A nanobody against the head-tail adaptor of bacteriophage SPP1

The surface that the nanobody covered on the SPP1 head-tail adaptor consisted of a patch of β-strands and the loops around it. It was rich in aspartate, with a few aromatic and aliphatic side chains among the charges. The structures and outcomes described here were all computed, and none was tested in the laboratory.

Target sequence: MLVQLLFSIFIKIIKTKQIMAKKTFKDTDGTSFQDVVITTSVANLTKIFGEPDNNNTGEDKVNFVWDMETDEGNVFTIYDWKVGRPLDLDEPVEWHIGARSRSIASDASYEILRELGNLFD

Starting nanobody: QVQLVESGGGLVQAGGSLRLSCAASRSGVSLLAMGWYRQAPGKQRELVADIFSNGKTNYADSVKGRFTIARDNAKNTAYLQMNSLKPEDTAVYYCNARIPSDPVTRLWGQGTQVTVSS

This is the structural model for those sequences.
């Protein structure tokens, strides 16, 4: 009980910063995989960023895509790559970050991890 | 090579309606989101509406309640019904689609002019 209370207080302290990464309607042309990945579930990304573009059949190279922008307004994408099967919504998945540069993808990964931390408070 | 073929633009009086169509040049191609962006002279291209393969729709605030997007997945075709058109809707409308084999590249149509006269 005390440990759970301290953990809850710690999580609330972490989320004092404003949430920055968000879904975008901006054009994502010119983005590509930048060797940056995040591991989490479809369910977690959906809770923090909303519904992705998806066709979760496993028959295509991707099952899910989010079009996103960083705090600075730089576009990036979150997608699974060549999994070859439908995803269970709760399983951990290695998500590719597409962006116009490695620097943008790194900023994006930081902002996603911050959002994921806020989710678990 | 898949191309998007747009149709349905033109000149219309304020308060009128137009229906845009966007069809993939090949059947049997799997597409994710389809939709329209528009660009007025001197302005940046902006989202008008899109529709995901699962049917979820998104609309720009400026067109909500006036425009309706729909898709026929069997025909790889999307439709944009534009009602209650206003002069500020004047723009080139570009169809857009995402291919699941290349999630970072989108297909774009050639654009169709919509002109709404007062």
């Amino acid at each position: 009980m005390l440990v759970q209370l301290l953990f809850s207080i710690f999580i609330k302290i972490i989320k004092t910063k404003q949430i920055m990464a968000k879904k975008t309607f901006k054009d994502t042309d010119g983005t590509s995989f930048q060797d940056v990945v995040i591991t989490t579930s479809v369910a977690n990304l959906t809770k923090i960023f909303g519904e992705p573009d998806n066709n979760n059949t496993g028959e295509d190279k991707v099952n899910f895509v989010w079009d996103m922008e960083t705090d600075e307004g730089n576009v990036f994408t979150i997608y699974d790559w060549k999994v070859g099967r439908p995803l269970d919504l709760d399983e951990p998945v290695e998500w590719h970050i597409g962006a116009r540069s490695r620097s943008i993808a790194s900023d994006a990964s930081y902002e996603i991890l911050r959002e994921l931390g806020n989710l678990f408070d | 090579q898949v191309q998007l073929v747009e149709s349905g633009g033109g000149l219309v009086q304020a308060g009128g309606s137009l229906r845009l169509s966007c069809a993939a040049s090949r059947s049997g191609v799997s597409l994710l989101a389809m939709g329209w962006y528009r660009q007025a002279p001197g302005k940046q291209r902006e989202l008008v509406a899109d529709i995901f393969s699962n049917g979820k729709t998104n609309y720009a605030d400026s067109v909500k309640g006036r425009f309706t997007i729909a898709r026929d997945n069997a025909k790889n075709t999307a439709y944009l019904q534009m009602n209650s058109l206003k002069p500020e809707d004047t723009a080139v409308y570009y169809c857009n689609a995402r291919i699941p084999s290349d999630p970072v590249t989108r297909l774009w149509g050639q654009g169709t002019q919509v002109t709404v006269s007062s």

Residues are numbered sequentially along each chain, without an antibody numbering scheme. At the start, the binder's CDR1 and CDR2 lay along the target loop containing D53, N54 and N55. CDR3 reached the target's strand residues V65, D67 and Y79, while the framework touched target F25 and D29. Each trial made one or more swaps in the binder and was compared with the baseline, the best design up to that point.

1. I99R was predicted to boost binding. Neither the isoleucine nor the arginine at this CDR3 position held a steady contact with the target, and binder S30 lost its hydrogen bond to target D60, so the contacts did not explain the gain. An extra positive charge may simply have suited so acidic a surface. The swap was carried into the baseline.

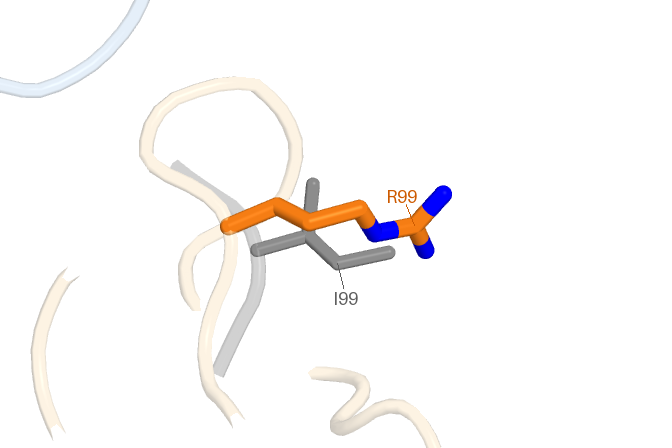
I99R is shown with no target residue near enough to draw; in all close-ups the old side chain is gray, the new one orange and target residues blue. Each close-up shows one of several predicted models, with close polar atoms joined by dashes; the discussion ignores those that don't recur across predictions.

2. L32I+A33L+F52L came out far behind in the prediction. In CDR1, L32 had rested against target D53, N54 and N55, and the backbone of A33 had hydrogen-bonded to D53. In CDR2, F52 had covered target P52 and D53. All three swaps thus altered the surface facing one target loop. The variant could not be placed reliably on the target, and no single swap could be blamed.

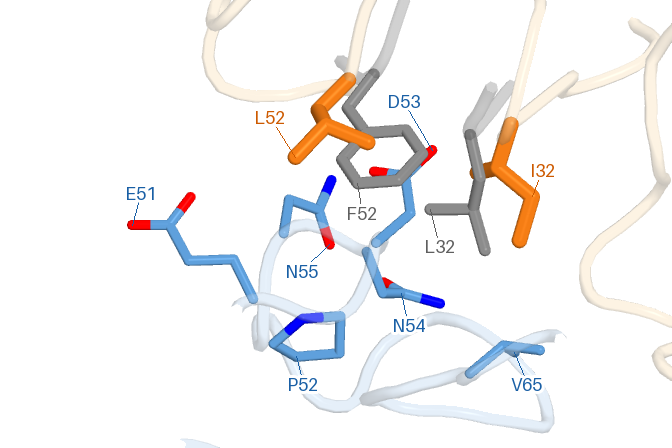
L32I and F52L are shown beside target E51, P52, D53, N54, N55 and V65.

3. R98M+V104Q+R106H greatly underperformed in silico, with no dependable binding arrangement. Within CDR3, R98 had formed salt bridges with target D53 and D67, R106 had also paired with D67, and V104 had leaned on target T31 and Y79. Methionine is neutral and histidine mostly so, which made the loss of charge pairing a plausible cause, although the polar swap at 104 could have contributed.

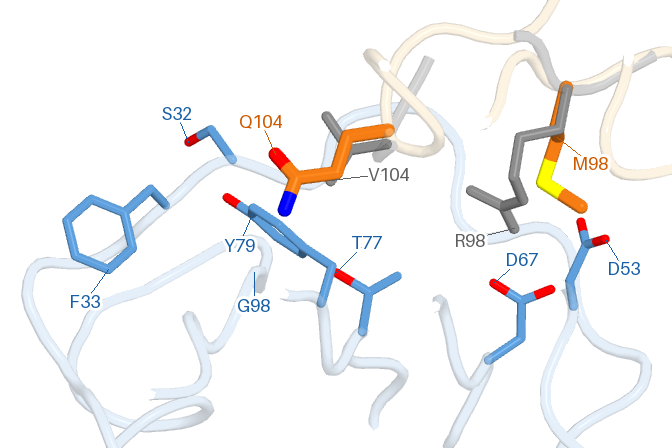
V104Q and R98M, with the variant laid onto the earlier pose, are shown near target S32, F33, D53, D67, T77, Y79 and G98.

4. T105G was expected to reduce affinity. Threonine and glycine alike only grazed target D29. The losses lay elsewhere: framework R45 gave up a salt bridge with target D27, and binder P100 a main-chain hydrogen bond with target V62. Glycine frees the backbone, and in this version of CDR3 that freedom may have unsettled other contacts.

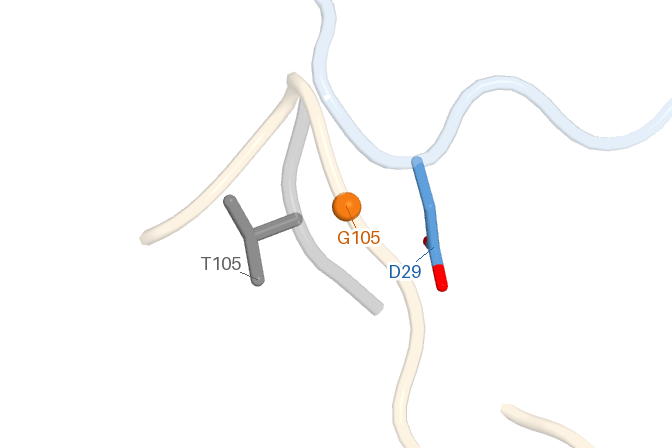
T105G is shown next to target D29.

5. A33L, taken alone, was predicted to diminish binding, and its position on the target became uncertain. Alanine had bonded to target D53 through its backbone, which leucine could in principle also do. The likelier difficulty was bulk, since a main-chain bond requires a close approach that a larger side chain can obstruct.

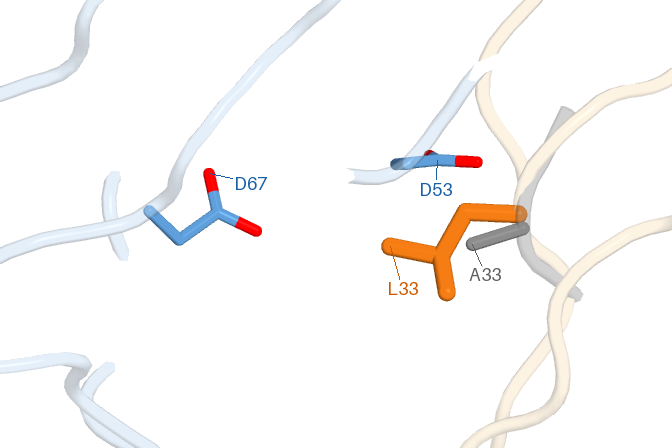
A33L, superimposed on the earlier pose, is shown with target D53 and D67.

6. With R98Y, the design fell far behind in the prediction and no longer had a well-defined place on the target. Arginine had bridged target D53 and D67 while lying against V65. Tyrosine offered size and a hydroxyl group, but no charge to balance two carboxylates, so filling the space was apparently not enough.

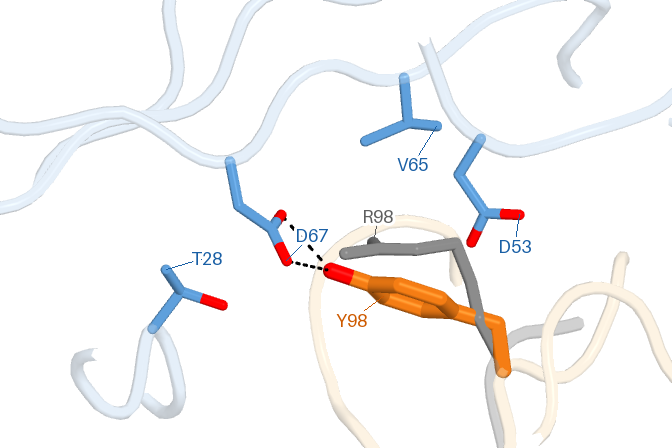
R98Y is shown among target T28, D53, V65 and D67.

7. L32Q underperformed in silico. Leucine had nestled against target D53, N54 and N55, whereas the glutamine variant yielded no trustworthy complex. An amide might seem a natural partner for such a polar loop, but the result suggested that the leucine's shape and nonpolar surface fitted it better in this pose.

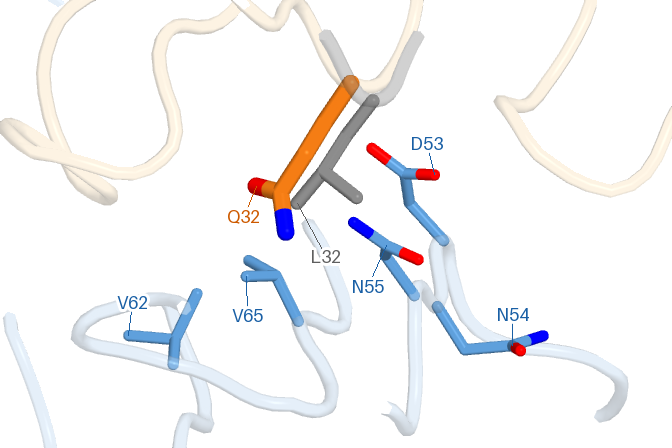
L32Q is shown with target D53, N54, N55, V62 and V65.

8. R98S was expected to reduce affinity sharply, and the model could not settle on a complex. Serine had neither the charge to pair with target D53 and D67 nor the length to reach V65. With both a large and a small neutral residue faring badly, positive charge emerged as the probable requirement at 98.

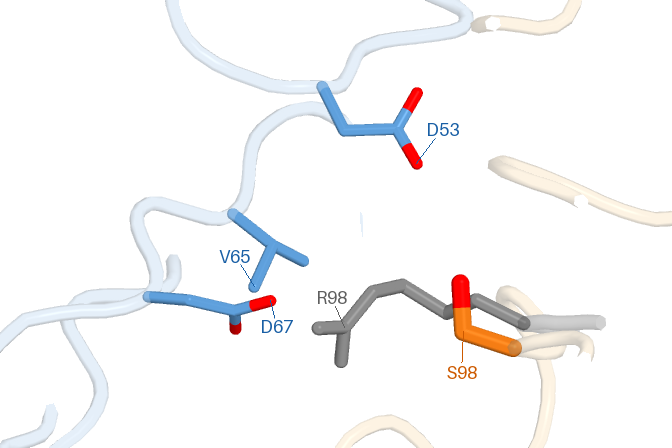
R98S is shown facing target D53, V65 and D67.

9. P100G left predicted binding about the same. Proline had lain against target D60, and its main chain had hydrogen-bonded with those of K61 and V62. Glycine merely brushed K61, and the nanobody adopted a different pose. The proline's contacts therefore seemed dispensable when the binder could sit another way. The baseline kept P100.

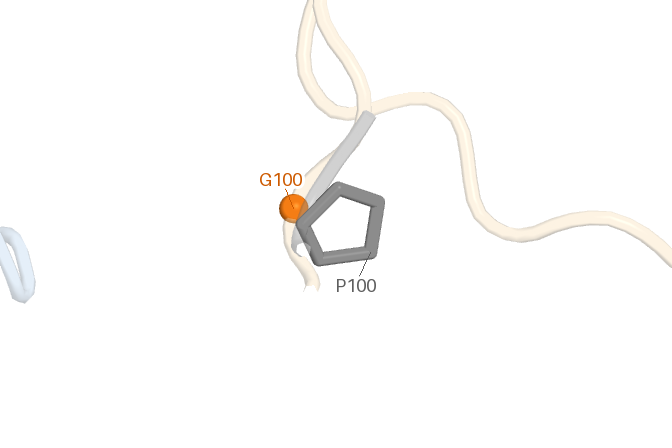
P100G is shown with the old binder laid onto the new pose and no target residue close enough to draw.

10. For S101L, the prediction was a large drop in binding, with no credible placement of the binder. This CDR3 serine had only skimmed target D60, K61 and W81, so its contacts gave little explanation. Leucine may have crowded the charged target loop or changed the shape of CDR3.

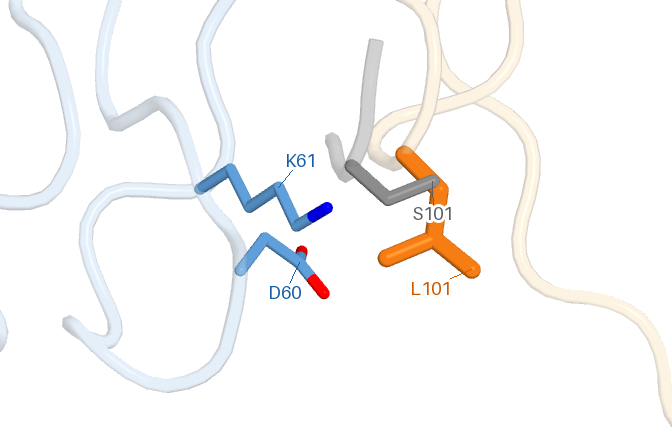
S101L is shown beside target D60 and K61.

11. R98K came out behind in the prediction. Lysine preserved the salt bridge with target D67, but lost the one with D53 and the contact with V65. Elsewhere, binder S53 gained a backbone hydrogen bond to target D53 and P103 reached V65, while L32 slipped off target N55. Keeping the charge evidently softened the penalty seen with neutral residues, but a single ammonium group seemed unable to span two carboxylates as arginine's broad guanidinium had.

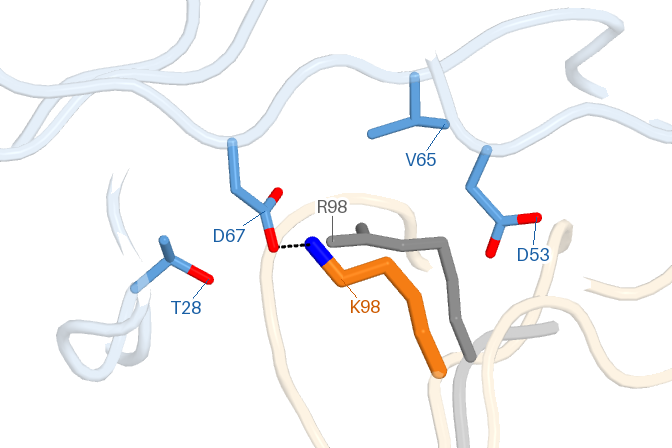
R98K is shown with target T28, D53, V65 and D67.

12. L32T+N54G+V104N was predicted to diminish binding severely, and left the complex unresolved. Binder L32 had packed against the target's D53 loop and V104 against T31 and Y79, whereas binder N54, in CDR2, had made only glancing contact with target E51 and N54. Two nonpolar contact residues thus became polar. That echoed L32Q, although the three effects could not be separated.

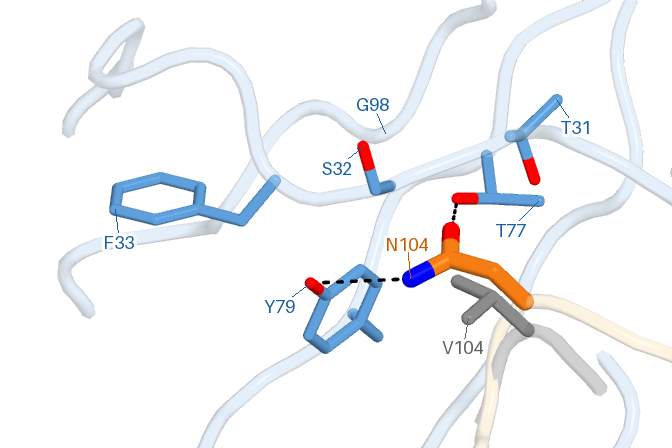
V104N is shown near target T31, S32, F33, T77, Y79 and G98.

13. P103F underperformed in silico, giving no reliable docking geometry. This CDR3 proline had fitted against target V62, Y79 and W81. Phenylalanine might have been expected to suit those hydrophobic neighbors, but it is much larger and lacks proline's restraint on the backbone. Either difference could have spoiled the fit.

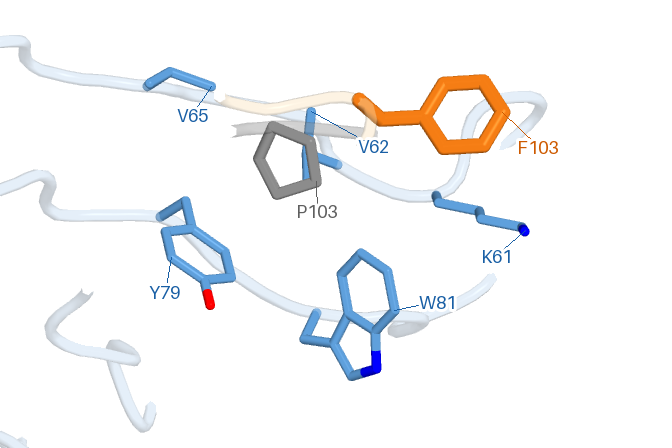
P103F is shown among target K61, V62, V65, Y79 and W81.

14. P100E+V104Y+T105G was expected to enhance affinity greatly. Where valine had touched target T31 and Y79, Y104 lay against Y79 and W81 and made a backbone hydrogen bond to the strand residue T77. E100 gave up the proline's contacts and only grazed target K61, and G105 remained marginal, near T28 and D29. The pose shifted: framework Y37 and R45 came to rest on target F25, R98 packed against D53, and L32 left the D53 loop. Aromatic packing at 104 was an attractive explanation, but that swap was not tested alone. T105G had been unfavorable by itself, a reminder that a swap's effect can depend on its neighbors. All three entered the baseline.

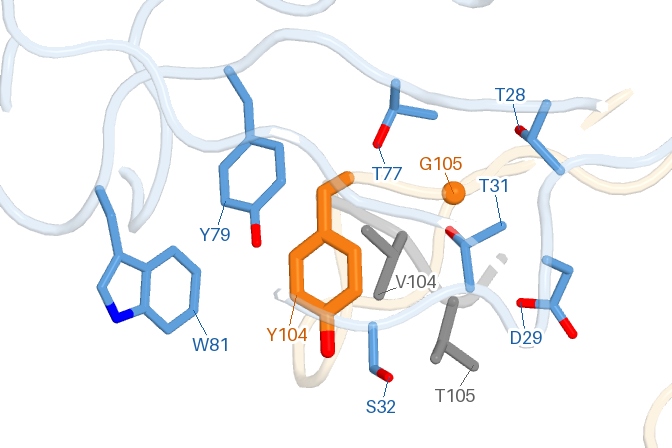
V104Y and T105G are shown with target T28, D29, T31, S32, T77, Y79 and W81.

15. F52L fell far behind the new baseline in the prediction. Phenylalanine had lain against target N54 and N55, but leucine kept no steady contact. The pose moved, and although binder P103 gained target Y79, it lost K61, and the backbone hydrogen bonds from S101 to target K61 and from Y104 to T77 disappeared. The broad ring probably propped the nanobody in an orientation on which CDR3 also depended.

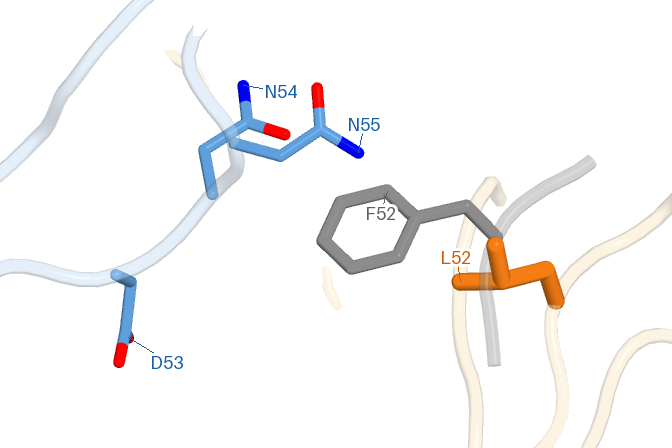
F52L is shown next to target D53, N54 and N55.

16. Y104W outperformed the baseline in silico. Tryptophan retained the packing against target Y79 and W81 and the backbone bond to T77. It also covered target T31 and hydrogen-bonded to that residue's main chain. The indole, with its larger face and NH donor, appeared to suit a site with aromatics on one side and exposed backbone on the other. Binder S101 lost its backbone bond to target K61, but the swap was carried forward.

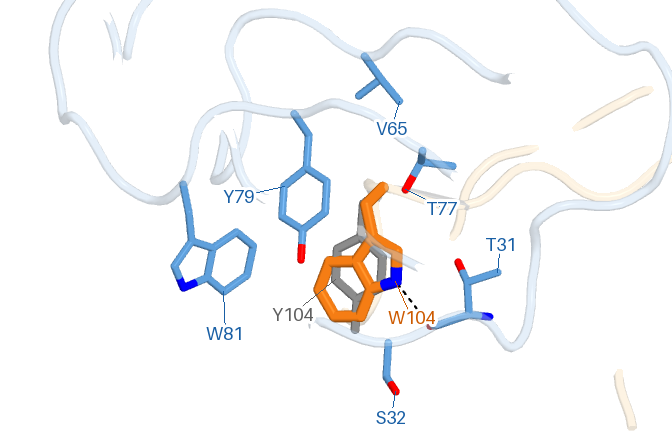
Y104W is shown among target T31, S32, V65, T77, Y79 and W81.

17. F52H+S101Y+G105H was predicted to diminish binding substantially. H52 traded packing on target N54 for a hydrogen bond to D60, and Y101 made a backbone bond to K61. H105 pressed against target T28, D29 and T31, bonding to the last two, where glycine had hardly made contact. However, W104 lost its packing on T31, R106 its main-chain bond with D29, and W108 its backbone bond to D27. H105 may have wedged that target loop away from its partners, though its role was not isolated. The new contacts apparently did not repay those displaced.

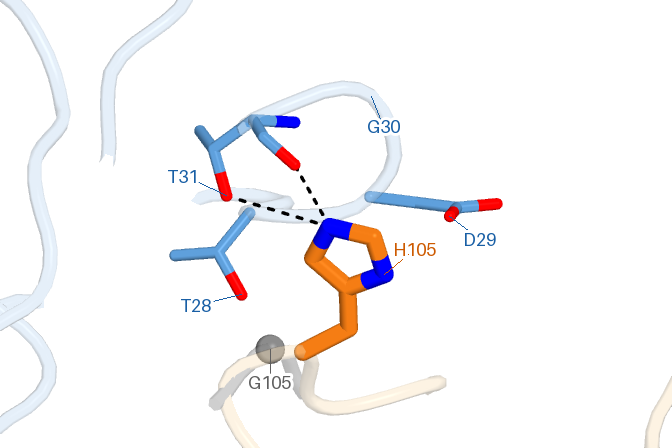
G105H is shown against target T28, D29, G30 and T31.

18. A33F+W104A+G105T underperformed by a wide margin in silico, and no convincing complex emerged. Alanine at 104 removed the indole that had spanned target T31, Y79 and W81. The other swaps added bulk at A33, which by then had no steady contact, and at G105, close to target T28, D29 and D67. Loss of the ring was a likely contributor, but crowding could not be excluded.

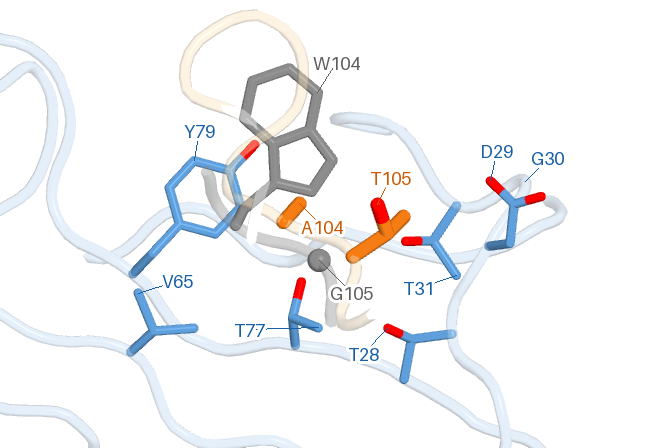
W104A and G105T are shown with target T28, D29, G30, T31, V65, T77 and Y79.

19. L32A+R98D+R106H was expected to reduce affinity drastically, and the binder's position was again undetermined. In the baseline, both arginines formed salt bridges with target D53 and D67, R106 also bonded through its backbone to T28 and D29, and L32 touched D60. The swaps shortened the leucine, largely removed one positive charge and reversed the other. Repulsion between D98 and the target's aspartates probably contributed.

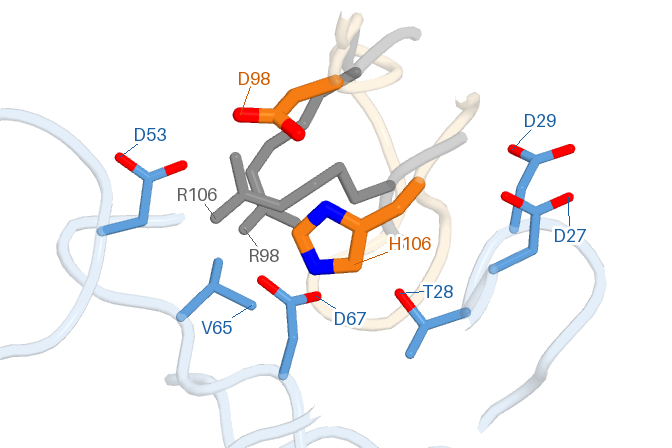
R106H and R98D, with the variant laid onto the earlier pose, are shown near target D27, T28, D29, D53, V65 and D67.

The best design was that of trial 16, which differed from the start by I99R+P100E+V104W+T105G. It came out far ahead of the starting nanobody in the prediction, with a confidently modelled interface.

Final nanobody: QVQLVESGGGLVQAGGSLRLSCAASRSGVSLLAMGWYRQAPGKQRELVADIFSNGKTNYADSVKGRFTIARDNAKNTAYLQMNSLKPEDTAVYYCNARRESDPWGRLWGQGTQVTVSS

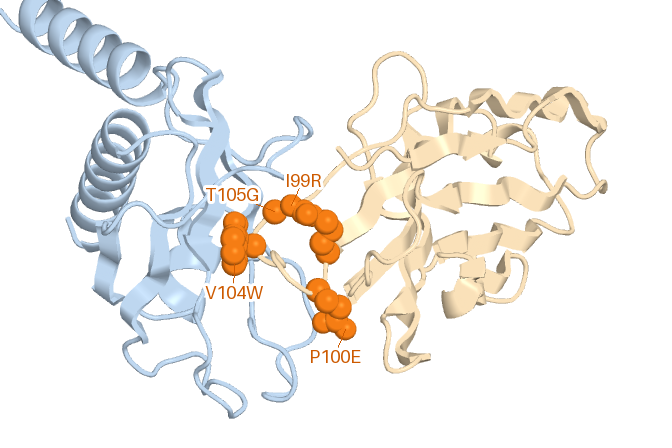
The final complex is shown with the target in pale blue, the binder in pale orange and the side chains that differ from the start as orange spheres.

For this target, the predictions favored positive charge facing the aspartates. Arginine at binder 98 paired with target D53 and D67, and even lysine was a poorer substitute. R106 shared those partners, although it was only ever replaced alongside other swaps. R99 formed a salt bridge with target D29 in the final model. Binder D50 remained close to the like charge of target D53, a possible liability that went untested.

Around these charges, the predictions favored well-fitted rings: tryptophan at binder 104 across target T31, Y79 and W81, proline at 103 against V62 and W81, and phenylalanine at 52 on the N54 loop. Framework Y37, R45 and W108 gathered around target F25, and main-chain hydrogen bonds tied the binder to target D27, T28, D29 and T77. Glycine at 105 was favored only as part of the combination that shifted the pose. The changes to avoid, by the same predictions, were a neutral or acidic residue at 98, leucine at 52 and, as tested in the earlier pose, a polar residue at 32 or added bulk at 33, 101 or 103.